Student: The target is plastocyanin from Paracoccaceae: MTTTRRTFLALFAAVPFGGLAGRARACAGVVHASATVHEVDIKTFQFQPSPLTIAPGDTVRWTNRDGIEHSATAVETGAGGQPLFDTGLFGKGESRAVTFTEKGSHDYFCTRHPSMKGRIVVAG

The starting binder is a nanobody, numbered sequentially along its chain: QVQLVESGGGLVQAGGSLRLSCAASGSIIKGNIVGWYRQAPGKQRELVAAIEADGNAEYADSVKGRFTLSRDNAKNTVYLQMNSLKPEDTAVYYCNVRARRDYWGQGTQVTVSS

Here is the predicted structure of the unmutated complex.
Amino acid sequence: MTTTRRTFLALFAAVPFGGLAGRARACAGVVHASATVHEVDIKTFQFQPSPLTIAPGDTVRWTNRDGIEHSATAVETGAGGQPLFDTGLFGKGESRAVTFTEKGSHDYFCTRHPSMKGRIVVAG
Amino acid sequence: QVQLVESGGGLVQAGGSLRLSCAASGSIIKGNIVGWYRQAPGKQRELVAAIEADGNAEYADSVKGRFTLSRDNAKNTVYLQMNSLKPEDTAVYYCNVRARRDYWGQGTQVTVSS
Repeated sequence: MTTTRRTFLALFAAVPFGGLAGRARACAGVVHASATVHEVDIKTFQFQPSPLTIAPGDTVRWTNRDGIEHSATAVETGAGGQPLFDTGLFGKGESRAVTFTEKGSHDYFCTRHPSMKGRIVVAG
Repeated sequence: QVQLVESGGGLVQAGGSLRLSCAASGSIIKGNIVGWYRQAPGKQRELVAAIEADGNAEYADSVKGRFTLSRDNAKNTVYLQMNSLKPEDTAVYYCNVRARRDYWGQGTQVTVSS
């Protein structure tokens, strides 16, 4: 059973974080950073790189390089008992993305292989 | 105390073959991902191949088609068949079991002469 859940921490898989407009208005004439997409490969039962440090508003994109399905599923759950993020299982050559908007540290794992662990650190 | 023991290393000419074994004194191989890593002098340890509980294996690009990883749960053992060996395969090879914690063997030396 594959479940994909998006929370405050993930806005869109297909659309880069569009909140650039909101931050730009608050700081007219100040440095305005575009949201960045960070790549994580899933290869040979490992998340690479991990840990991965990103800024609030950045997106992480996992690409599965193994022939076996993998997921990136948060250890922490939200108010409804669902993981804060969950890509569900996806196959070779497929990608899934999650946008992180709040500072914090997120341990995650593959639901098929619980010993496959990773960490996203949202700093800044 | 659970131990992992690698065996089967040695000196071989380029183009030759070796079969490494990783045997556990406990039942930690069954149900767990088992990996082979190697470390050449002056280099970082690198993952060479790993095999999941169901027997599906994944390989580093540098060894695909030459190395084959298999498991025998009844013997609590994992095998790495290394064919068409090259001098760049020279390294100490380590067995790793990813359970609640990582277990490592002491390593076995593989030396491929040109």

How does it sit?

Tutor: All structures and binding effects here are computed rather than measured. Binder I33, A50, E52, E58 and R98 gather around the target's F45. In CDR2, E52 also forms a salt bridge with target R112 and a hydrogen bond with target H113, while N56 rests against target I68. From the framework, L47 touches target T44 and Q46, and Y37 hydrogen-bonds to that glutamine.

Student: With that as the template, true or false: E52->A + E58->R + R98->P strengthens binding.

Tutor: False; predicted binding gets weaker. The candidate cannot be placed reliably, so its contacts are unknown. It replaces three side chains that hydrogen-bond to the target, at H113 and the backbones of G67 and F45, and no single mutation can be blamed.

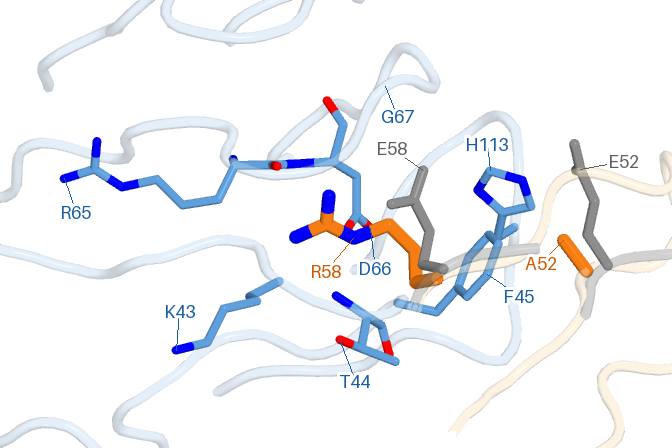
E58->R and E52->A laid onto the template's pose, with old side chains gray, new ones orange and target residues, including F45, D66 and H113, blue. Here and below, any dashes link polar atoms that lie close in one sampled model; a bond that most other predictions lack is treated as absent in the text.

Student: True or false: R98->F alone makes it a weaker binder.

Tutor: True, it is predicted to weaken. Phenylalanine's side chain cannot replace arginine's hydrogen bond to the target's F45 backbone, but without a dependable pose the cause stays open.

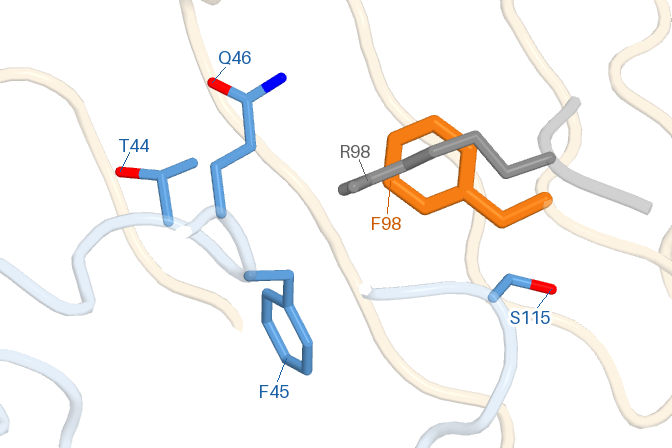
R98->F beside target T44, F45, Q46 and S115.

Student: Is the interaction likely to be reinforced by E52->D + N56->Y + A99->G?

Tutor: Yes, reinforcement is predicted, and this becomes the template. The shorter D52 loses the salt bridge to target R112 but keeps the hydrogen bond to H113, lying against that histidine and F45. Y56 offers target I68 a broader, more hydrophobic surface, while G99 gives up a faint contact with target S115. Closer packing may help, though the mutations' contributions cannot be separated.

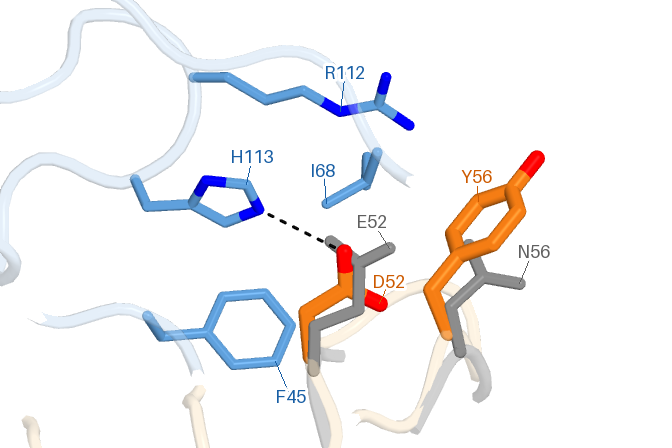
E52->D and N56->Y with target F45, I68, R112 and H113.

Student: Say whether I51->Y raises binding.

Tutor: It doesn't; it lowers predicted binding. Either residue only grazes target F45, and binder L47 loses contact with target Q46. The larger ring may disturb the binding face indirectly.

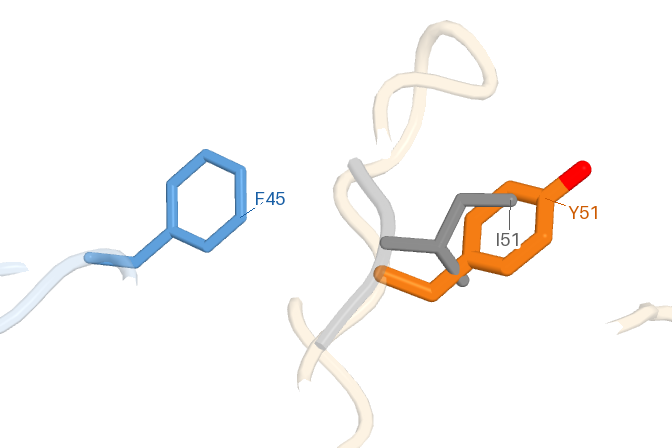
I51->Y near target F45.

Student: Is the Y56->I candidate a stronger binder?

Tutor: No, it is expected to bind about as well, so Y56 stays. Both side chains lean on target I68, suggesting that hydrophobic contact there needs no aromatic ring.

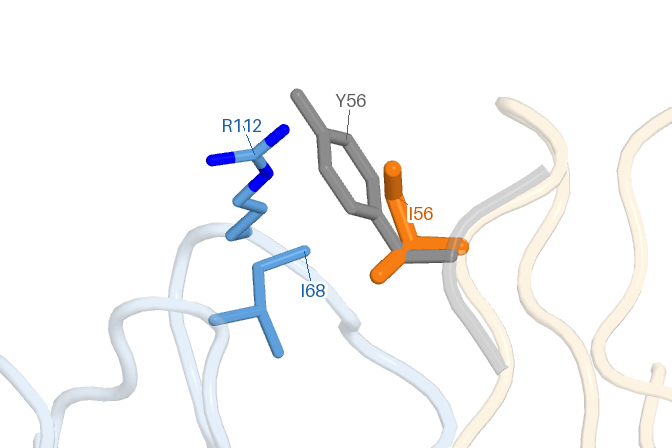
Y56->I with target I68 and R112.

Student: Does D52->G weaken the interaction?

Tutor: Yes, it weakens the modelled interaction. Glycine loses the hydrogen bond to target H113 and hardly reaches target F45, which also slips away from binder A50. New contacts from binder Y56 to target G67 and binder R98 to target S115 apparently do not compensate.

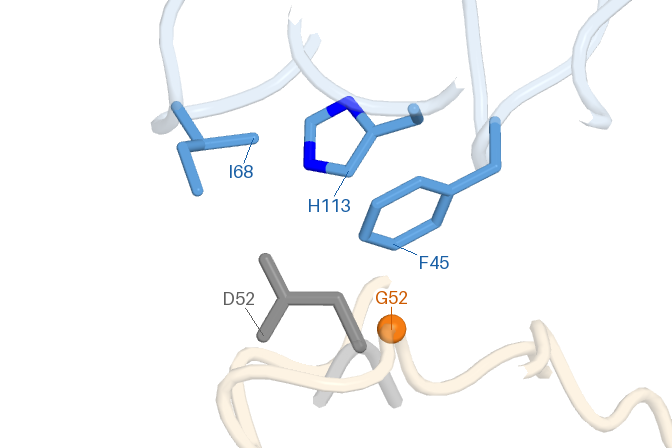
D52->G with target F45, I68 and H113.

Student: True or false: D52->W strengthens binding.

Tutor: False; predicted binding gets much weaker, and no trustworthy pose emerges. Tryptophan is probably too bulky for the spot where aspartate fits against target F45 and H113, and it lacks the hydrogen-bonding carboxylate.

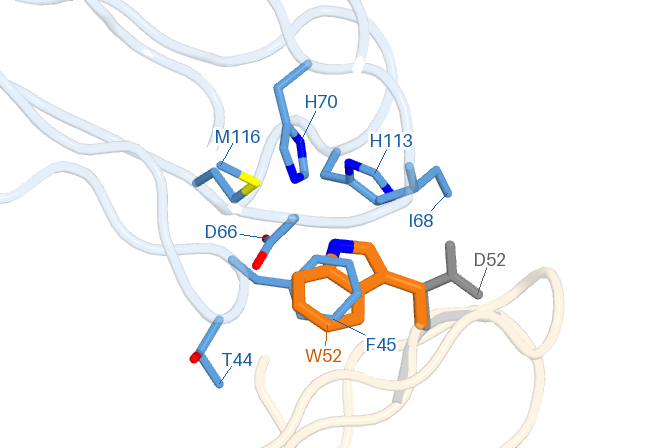
D52->W laid onto the template's pose, near target F45, I68 and H113.

Student: True or false: A50->Q makes it a weaker binder.

Tutor: True, it becomes weaker in the prediction. Glutamine still touches target F45, and binder R98 gains a backbone hydrogen bond with target S115, so the contacts don't explain the drop. Perhaps a small nonpolar residue suits the ring better.

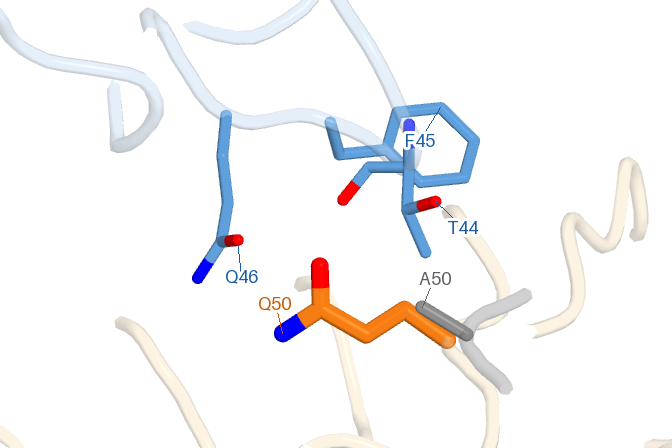
A50->Q with target T44, F45 and Q46.

Student: Is the interaction likely to be reinforced by R98->F on the current template?

Tutor: Yes, the prediction has it reinforced, and F98 joins the template. A hydrogen bond to the target's F45 backbone gives way to packing against that residue, plausibly a favorable pairing of aromatic rings. The same mutation hurts the starting design, so its benefit appears to depend on something in E52->D + N56->Y + A99->G.

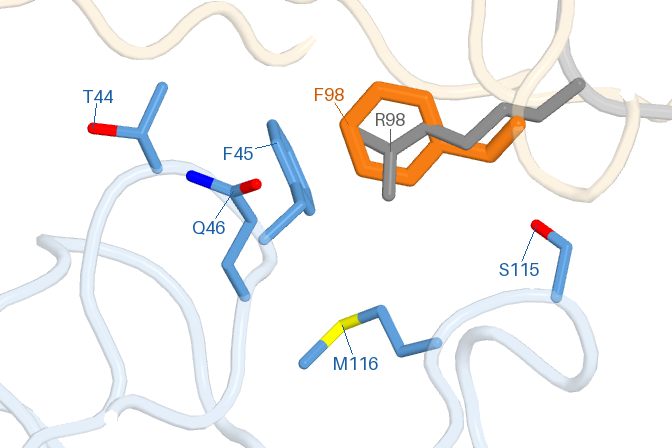
R98->F with target F45, Q46, S115 and M116.

Student: Say whether K30->R raises binding.

Tutor: It doesn't; computed binding is flat, and K30 stays. This CDR1 swap preserves the positive charge, and neither side chain makes lasting contact with the target.

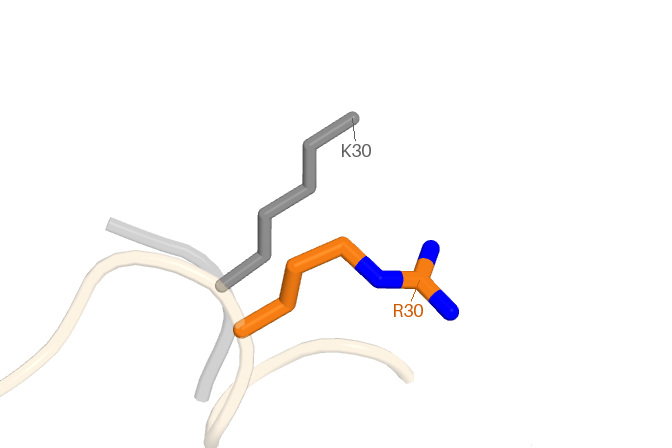
K30->R, with no target residue close enough to draw.

Student: Is the F98->S candidate a stronger binder?

Tutor: No, it's predicted to be weaker. Serine loses the packing against target F45 and merely brushes target S115, which suggests that F98 contributes through its ring, beyond simply removing arginine.

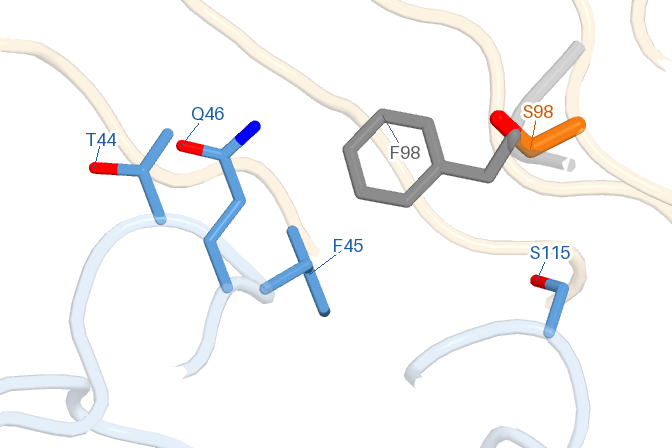
F98->S with target T44, F45, Q46 and S115.

Student: Does R100->D weaken the interaction?

Tutor: No, the modelled interaction tightens, and D100 enters the template. Neither residue at this CDR3 position holds a contact with the target, although binder Y56 now reaches target G67. The charge reversal might alter loop shape or longer-range electrostatics; the contacts don't settle it.

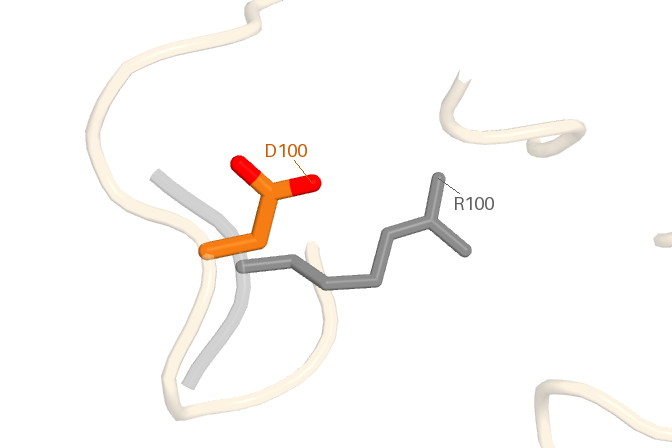
R100->D, with no target residue within drawing range.

Student: True or false: A50->R + Y56->V + Y59->W strengthens binding.

Tutor: False; predicted binding falls sharply, with no reliable placement. Arginine puts bulk and charge where alanine meets target F45, valine shrinks a side chain spanning target F45, G67 and I68, and tryptophan enlarges one that only skims target T44. Crowding at binder position 50 would fit the glutamine result, but it isn't isolated here.

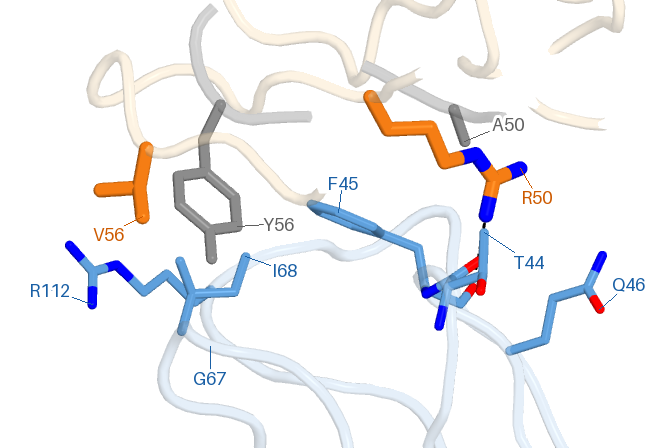
Y56->V and A50->R with target F45, G67 and I68.

Student: True or false: A53->S + F98->R + G99->A makes it a weaker binder.

Tutor: True, it is predicted to be far weaker. Binder position 53 stays out of steady contact, and A99 just grazes target S115. R98 touches target F45 and hydrogen-bonds to its backbone, but lacks the contact with target Q46 that F98 makes in this template. Losing the ring may matter, though the mutations come together.

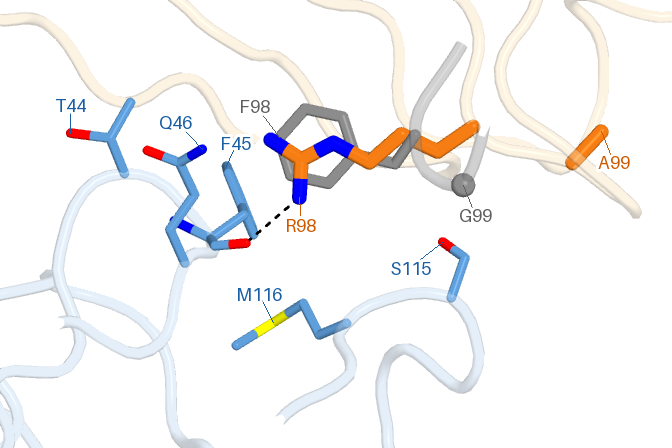
F98->R and G99->A with target F45, Q46 and S115.

Student: Is the interaction likely to be reinforced by D52->E + Y56->N + F98->R?

Tutor: No, it is expected to be badly undermined. E52 regains the salt bridge to target R112, and binder R98 and Y37 hydrogen-bond to the target's F45 backbone and Q46 respectively. However, all three mutated positions lose packing: 52 against target H113, 56 around target I68, and 98 against target F45 and Q46. The polar bonds seem a poor exchange.

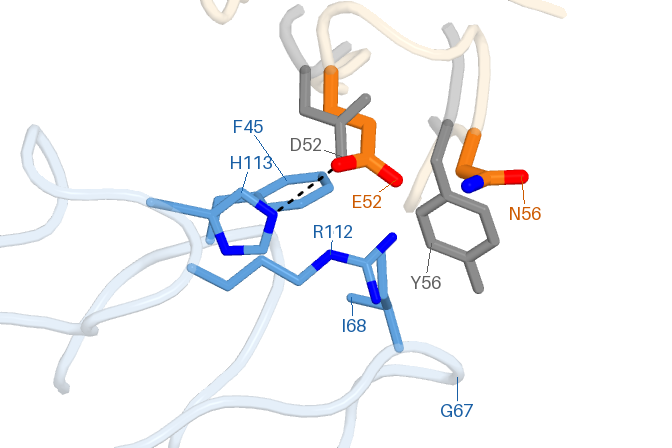
D52->E and Y56->N with target F45, I68, R112 and H113.

Student: Say whether F98->R alone raises binding.

Tutor: It doesn't; it greatly lowers predicted binding. Backbone hydrogen bonds with target F45 and S115 replace packing against target F45 and Q46. This mutation suffices for a large loss, so it could explain much of the decline in the previous two candidates.

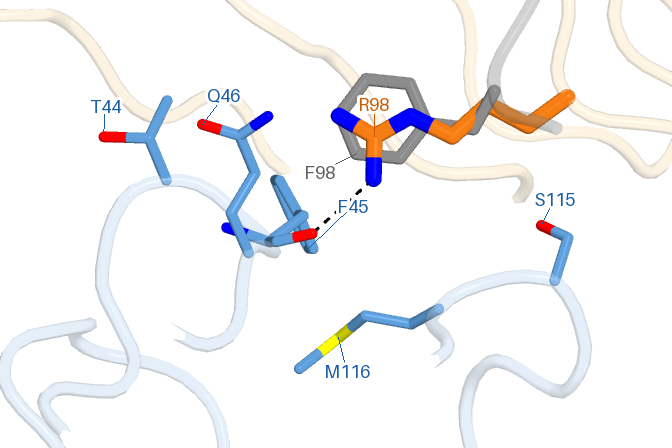
F98->R with target F45, Q46, S115 and M116.

Student: Which design comes out best overall?

Tutor: The template carrying E52->D + N56->Y + R98->F + A99->G + R100->D: QVQLVESGGGLVQAGGSLRLSCAASGSIIKGNIVGWYRQAPGKQRELVAAIDADGYAEYADSVKGRFTLSRDNAKNTVYLQMNSLKPEDTAVYYCNVFGDRDYWGQGTQVTVSS

Its predicted binding is far better than the starting design's, with moderate confidence in the modelled interface.

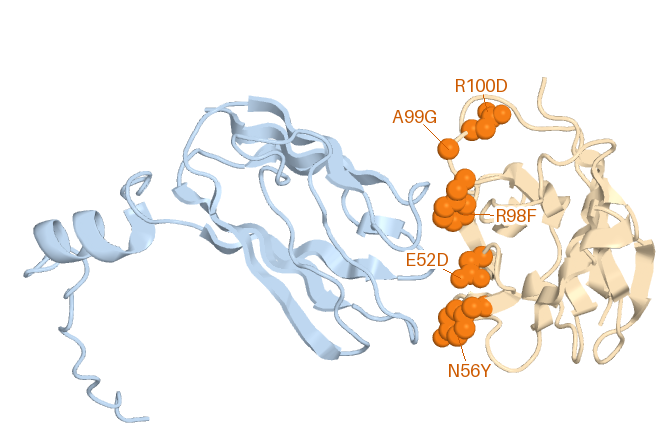
The whole final complex, with the target pale blue, the binder pale orange and side chains that differ from the start as orange spheres.

Student: What does this target want from a binder?

Tutor: The predictions favor snug, largely nonpolar packing around target F45. On the binder, that means small alanine at 50, short aspartate at 52 to hydrogen-bond with target H113, and tyrosine or isoleucine at 56 against target I68. With D52, Y56 and G99 present, they favor phenylalanine at 98, and also aspartate at 100 despite its lack of direct contact.

Binder I33, L47 and E58 line the rest of the interface, and binder D61 forms a salt bridge with target K43, though none is varied alone. The predictions argue against larger residues at binder positions 50 and 51, glycine or tryptophan at 52, and trading the established F98 for serine or arginine, even when hydrogen bonds come in return.